# Reviewing changes to a minibinder against a CdiI immunity protein

The target was a CdiI immunity protein domain-containing protein from Burkholderiaceae.

Target sequence: MNSSERYPEMDRMFGIYFGQDFDLFGETVPEIVACYKKGSPYRYQELIQEMNSFRGEHPDDLDSAFEKDYGRDFDPKLWGYTTASFFDELKRLLSE

Starting binder sequence: MPFLDDYTIEELKKMSRKDLGILVIMALFDDGEISAEEAIAALEFLAEKIRKKSKVLEKAAERILKIAEKENPEPNKDVIERAKEILKKVRQ

Modelled complex:
Amino acid sequence: MNSSERYPEMDRMFGIYFGQDFDLFGETVPEIVACYKKGSPYRYQELIQEMNSFRGEHPDDLDSAFEKDYGRDFDPKLWGYTTASFFDELKRLLSE
Amino acid sequence: MPFLDDYTIEELKKMSRKDLGILVIMALFDDGEISAEEAIAALEFLAEKIRKKSKVLEKAAERILKIAEKENPEPNKDVIERAKEILKKVRQ
């Protein structure tokens, strides 16, 4: 099963908003997330649930599983994060 | 008809980086990768960075407005209002 069928909001966040054209949506992580939230005022809760589910499915292999599915588009380390800390930061920003 | 089809290669070569960014947003929207709400949010961000009149921004906002009004005017009320505000500013 591909990630876009199970995790469509993660696919859009990491493949589009934090993809090769990320600077169309913002210059910083908070700005990019704010743009996503403005365009998804009711769907961002689905993103939170997807991240929780993905993390729960990969308790011992989160980094490698994330890299396999999203690493072609996005690497949290280049933004100063681990995968876990990036999920935590996104959830914090989406909850504001 | 995709938004990009309105432009020749020669026109594309002359576009500013911000205008080319608008084309990418509209390509994502036309392909269904982002919603009208997502497209208008991104256009609002780019519009704050554009200091000169942009015909590409005007055409993009017009396209989103026309689609939002034709398809679902009541549920798209917010998108319609925001597209109209972009148009008001770009036409001043």

All structures and binding effects described here were predicted by computation, and none was measured.

## Round 1: G21M and E38H

Binder G21, in helix 2, grazed target L24. Binder E38, in helix 3, formed a salt bridge with target R12, hydrogen-bonded to Y17 and rested against G39. Changing both was predicted to be very harmful, and the starting design was retained. No reliable bound arrangement emerged. Losing the glutamate's polar contacts was a likely cause, although the two changes were not separated.

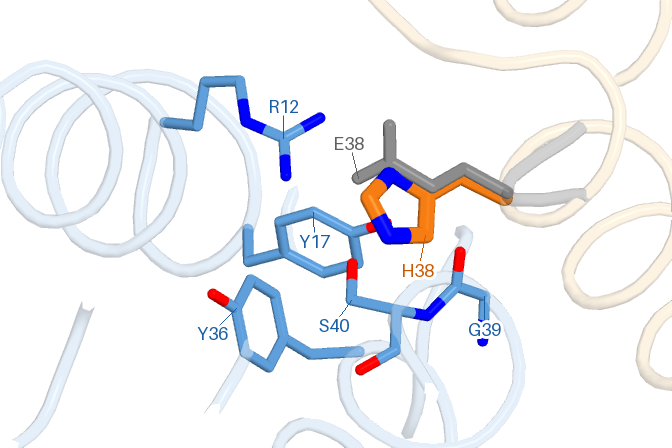
E38H overlaid on the earlier pose, with the old side chain gray, the new one orange and target residues including R12 and Y17 blue. Here and below, any dashes link polar atoms that lie close in one sampled model; some don't hold up in repeat predictions, and the text doesn't count them.

## Round 2: R17L, E33S and E38Q

Binder R17, in helix 2, paired with target D23, loop residue E33 brushed target R12 and I16, and E38 held target R12 and Y17. The modelled interaction became far weaker, so the changes were dropped. The binder had no dependable placement. Glutamine can hydrogen-bond but carries no charge, and removing two salt bridges at once may have cost too much.

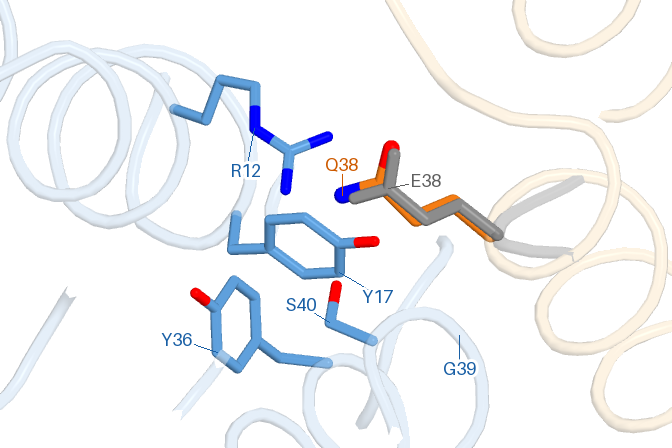
E38Q overlaid on the earlier pose, near target R12, Y17 and G39.

## Round 3: E37N and A42W

In binder helix 3, E37 lay against target G39 and A42 against target F25. The pair was expected to reduce affinity sharply and was set aside. No convincing complex formed in the model. Tryptophan may have been too large for the space beside F25, though a contribution from asparagine could not be excluded.

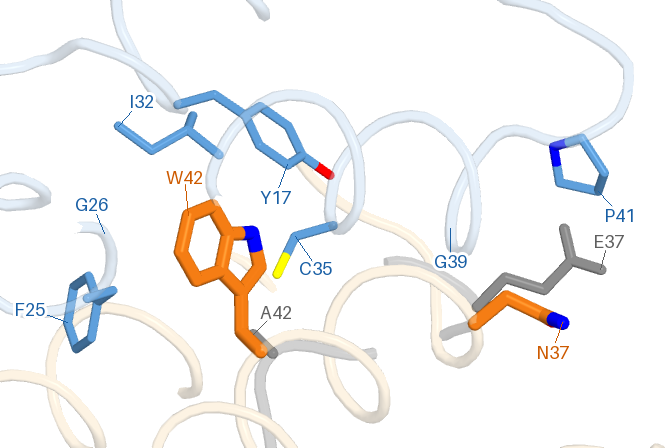
A42W and E37N, with target residues including F25, C35 and G39.

## Round 4: A41R

Binder A41, in helix 3, sat against target K38. This single change was predicted to do severe harm and was rejected. The binder could no longer be placed with confidence, plausibly because a long, positive side chain both crowded and repelled the target lysine.

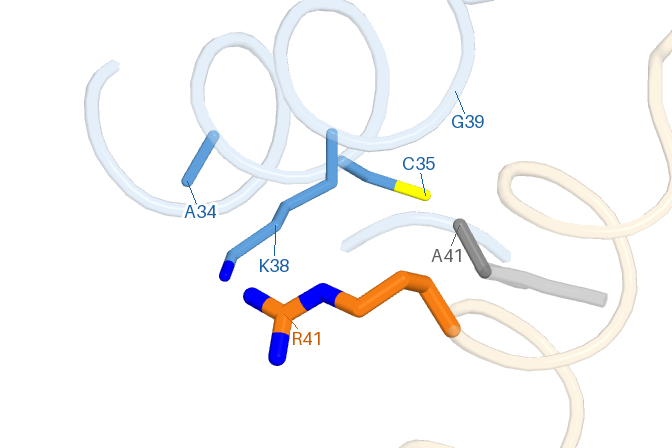
A41R beside target A34, C35, K38 and G39.

## Round 5: G21I, K49Y and R82F

Binder G21 lightly touched target L24, K49 in helix 3 paired with target E27, and R82 in helix 5 stood near the like charge of target K38. Predicted binding fell steeply, leaving the starting design in place. Without a trustworthy bound structure, the contacts could not show which change was responsible.

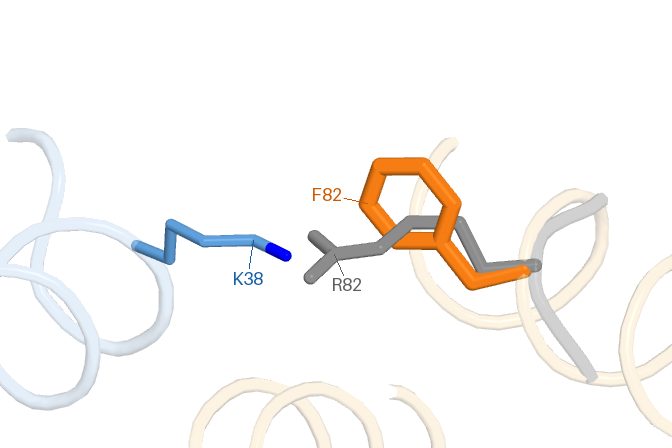
R82F overlaid on the earlier pose, next to target K38.

## Round 6: A42G

The methyl group of binder A42 contacted target F25. Removing it made the modelled interaction much weaker, and alanine stayed. The variant found no settled position on the target. Glycine probably cost both a snug nonpolar contact and some stability in helix 3.

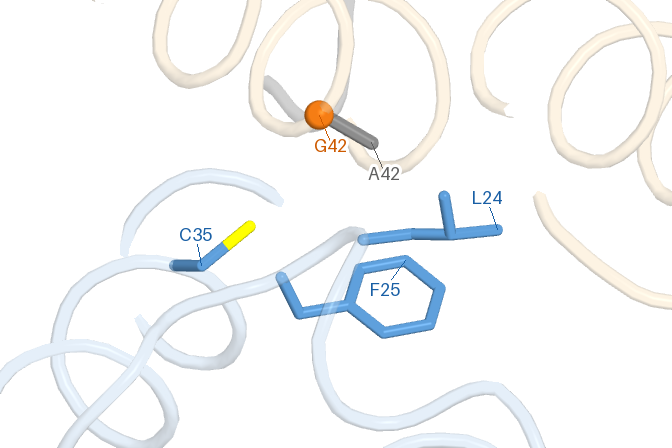
A42G with target L24, F25 and C35.

## Round 7: V24K and D78E

Binder V24, in helix 2, leaned on target L24, while D78 in helix 5 had no lasting target contact. The pair was expected to enhance affinity greatly, and this became the best design so far. Binder K24 kept the contact with target L24 and added a salt bridge to D21, although binder L46 lost its contact with that leucine. Binder E78 made no steady contact, so the new charge pair was the likelier explanation.

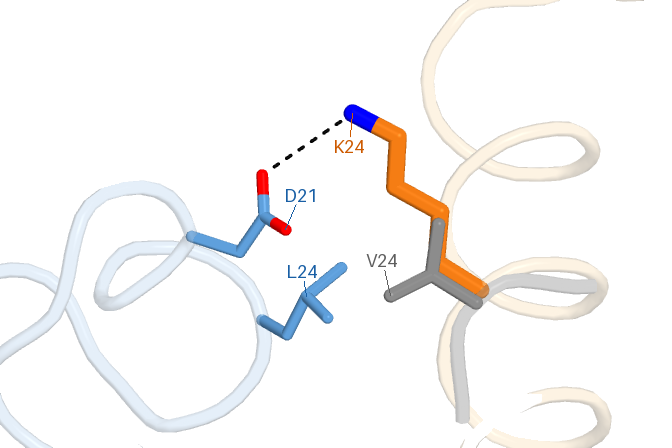
V24K beside target D21 and L24.

## Round 8: K24V, E33I and E37L

Binder K24 paired with target D21, E33 skimmed target R12 and I16, and E37 touched target G39 and P41. Predicted binding was about the same, and the changes were not kept. Valine gave up the salt bridge, and binder E44 lost its own to target K38. Binder I33 gained a backbone hydrogen bond to target R12 and contact with I16, while L37 preserved the old contacts. Gains and losses may have cancelled.

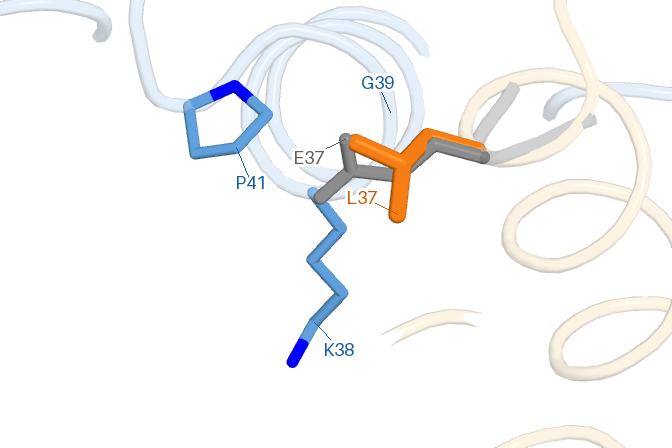
E37L with target K38, G39 and P41.

## Round 9: R17Y and A42E

Binder R17 formed a salt bridge with target D23, and A42 nestled against target F25. The combination was predicted to be highly harmful, so the round 7 design stood. No credible docking remained. A carboxylate pressed against phenylalanine would be unfavorable, and the lost charge pair may have added to the damage.

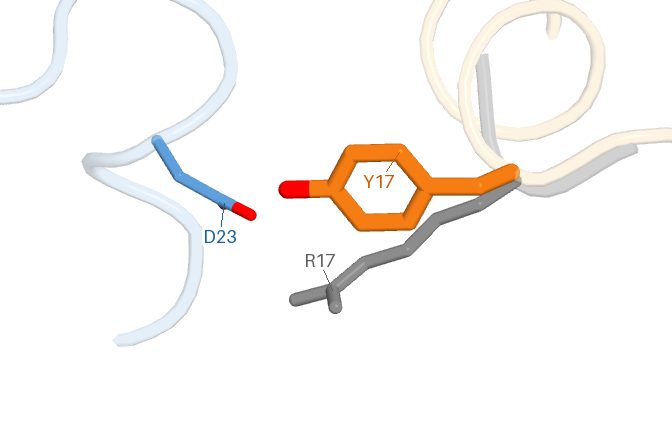
R17Y overlaid on the earlier pose, beside target D23.

## Round 10: G21K

Binder G21 made only glancing contact with target L24. With lysine there, the modelled interaction got stronger, and the change was carried forward. Binder K21 lay along target D23 and L24 and formed a salt bridge with D23. Elsewhere, binder K49 gained a salt bridge to target E31, and binder E37 lost contact with target P41. Lysine apparently suited the site by offering a nonpolar stem and a positive tip.

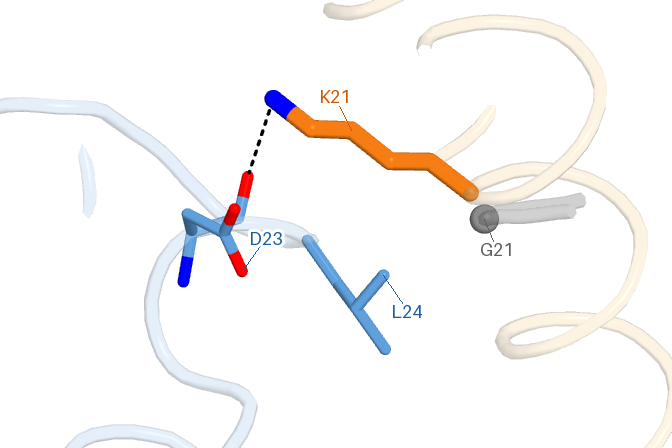
G21K with target D23 and L24.

## Round 11: L28Y and F45Y

Binder L28, in helix 2, only just reached target I16, L24 and F25, and F45 in helix 3 had no persistent contact at this stage. The two tyrosines were predicted to be helpful and joined the best design so far. Binder Y28 contacted target I16, D21 and L24 and hydrogen-bonded to D21, while Y45 covered target L24, F25 and G26. Binder R82 gained a hydrogen bond to the backbone of target K38, and K49 lost its bridge to target E31. Fuller packing around target L24 probably helped, but neither tyrosine was tested alone.

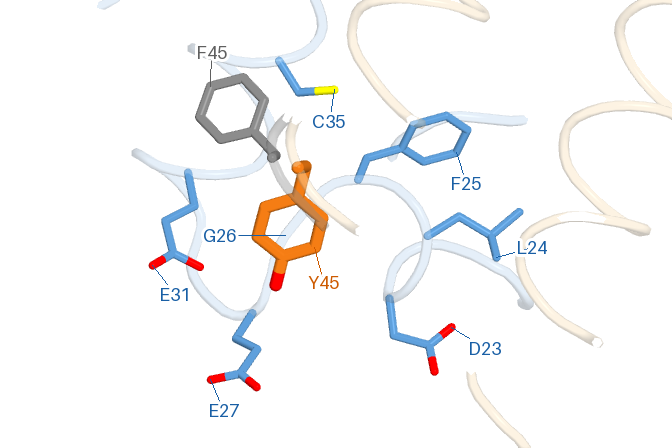
F45Y among target residues including L24, F25 and G26.

## Round 12: K24R, E33L and Y45N

Binder K24 paired with target D21, E33 made a backbone hydrogen bond to target R12, and Y45 covered target L24 through G26. Expected affinity hardly moved, and the variant was not adopted. Binder R24 bridged both target D21 and D23, and N45 hydrogen-bonded to target K38. These gains may have offset losing the ring's packing and the bond to R12.

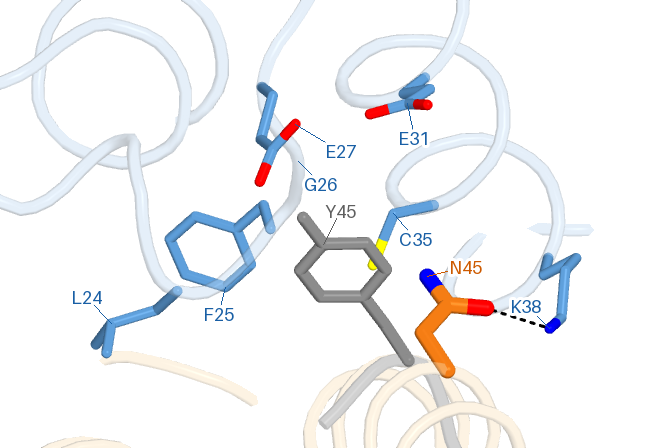
Y45N with target residues including L24, F25 and K38.

## Round 13: E33I, I34L and E37F

In the binder loop, E33 made a backbone hydrogen bond to target R12 and I34 touched target I16. Nearby, binder E37 rested on target G39. Together the changes strengthened the modelled interaction, and all were kept. Binder I33 preserved the backbone bond, L34 met target F25, and F37 spread across target G39, P41 and Y42. Binder E78 also gained a hydrogen bond to target Y42, and K49 regained target E31. Broader nonpolar contact was a plausible reason, though no single change could be credited.

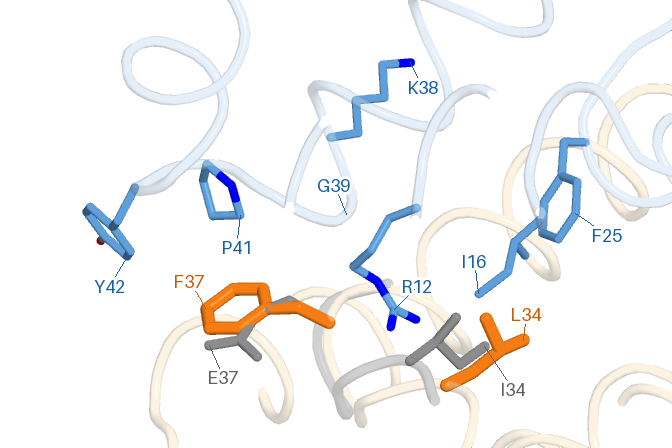
E37F and I34L with target residues including I16, F25, P41 and Y42.

## Round 14: K21L, Y45A and V90I

Binder K21 paired with target D23, Y45 lay over target L24 through G26, and V90 in helix 5 had no stable contact. This set was expected to reduce affinity and was discarded. Binder L21 touched only target L24, while A45 and I90 held no steady contacts. Binder R17 picked up target D23, apparently too little to replace the lysine's salt bridge and the tyrosine's packing.

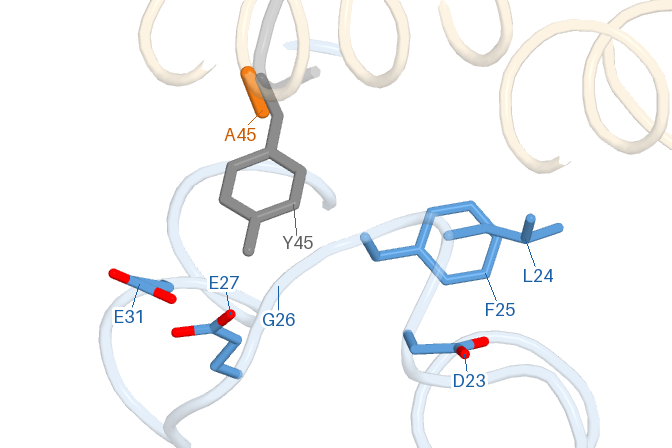
Y45A near target L24, F25 and G26.

## Round 15: K21H and E38K

Binder K21 engaged target D23 and L24, while E38 now bridged target R12 and R43 and still bonded to Y17. The modelled interaction weakened drastically, and neither change was retained. The binding arrangement became uncertain. Placing lysine beside two arginines was the likeliest problem, consistent with both earlier variants that replaced E38, though histidine may also have contributed.

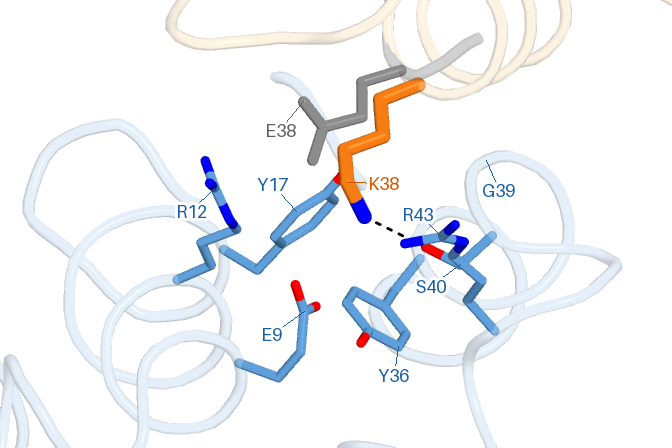
E38K with target residues including R12, Y17 and R43.

## Round 16: E78D

Binder E78 hydrogen-bonded to target Y42 and lay against it. Shortening the side chain was predicted to be harmless but offered no gain, so glutamate stayed. Aspartate kept the hydrogen bond without the packing, suggesting that the packing mattered little.

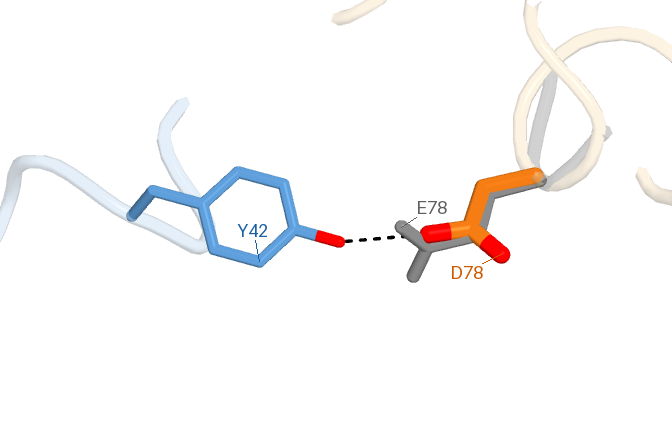
E78D beside target Y42.

## Round 17: K49H

Binder K49 formed a salt bridge with target E31. Predicted affinity was essentially unchanged, as was the best design so far. Histidine made no regular contact, while binder Y45 gained a hydrogen bond to the backbone of target E27. The salt bridge, which had come and gone before, was probably minor or readily compensated.

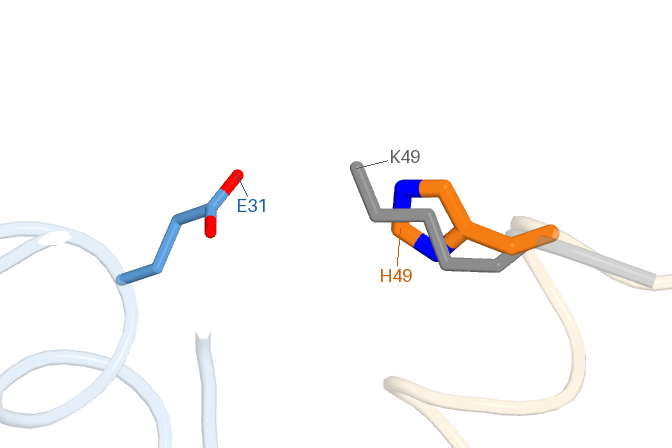
K49H beside target E31.

## Round 18: K24R and I25D

Binder K24 paired with target D21, and both it and its helix 2 neighbor I25 contacted target L24. A large loss of affinity was predicted, and the pair was rejected. No well-defined complex remained. Arginine had been tolerated in round 12, so the likelier cause was the aspartate, which put a negative charge against a leucine close to target D21 and D23.

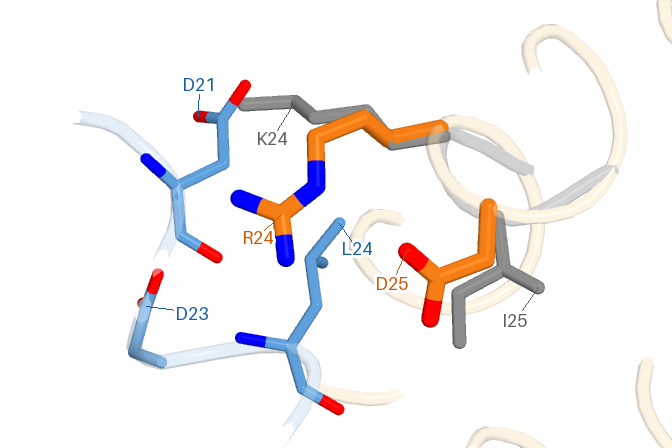
K24R and I25D overlaid on the earlier pose, with target D21, D23 and L24.

## The resulting design and what the target favored

The best design overall came from round 13 and carried G21K, V24K, L28Y, E33I, I34L, E37F, F45Y and D78E. Its interface was modelled with confidence, and its predicted binding was far stronger than that of the starting design.

Final binder sequence: MPFLDDYTIEELKKMSRKDLKILKIMAYFDDGILSAFEAIAALEYLAEKIRKKSKVLEKAAERILKIAEKENPEPNKEVIERAKEILKKVRQ

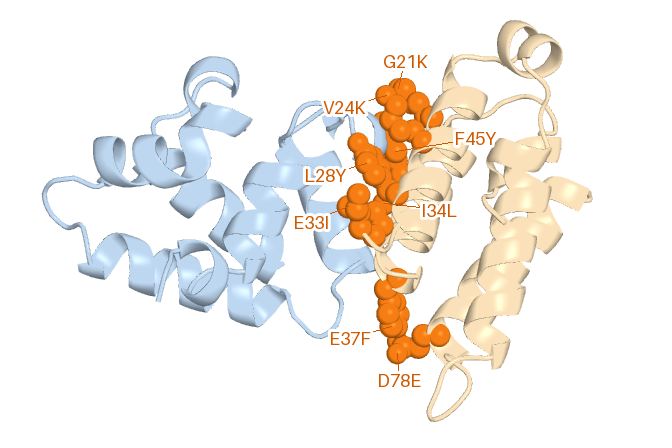
The whole final complex, with the target pale blue, the binder pale orange and side chains that differ from the start as orange spheres.

Along binder helix 2, the predictions favored surrounding target L24 with nonpolar surface while pairing with the acids beside it. Lysines at binder positions 21 and 24 met target D23 and D21, supported by binder I25 and Y28.

In helix 3, they favored alanine at 41 and 42, against target K38 and F25, and glutamate at 38, facing target R12, Y17 and R43. Aromatic side chains at binder 37 and 45 and nonpolar loop residues at 33 and 34 belonged to helpful combinations. Binder positions 49 and 78 tolerated histidine and aspartate, respectively.

The predictions argued most directly against arginine at binder position 41 and glycine at 42. Evidence from combined changes also weighed against replacing E38, adding bulk or charge at 42, and placing an acid at 25.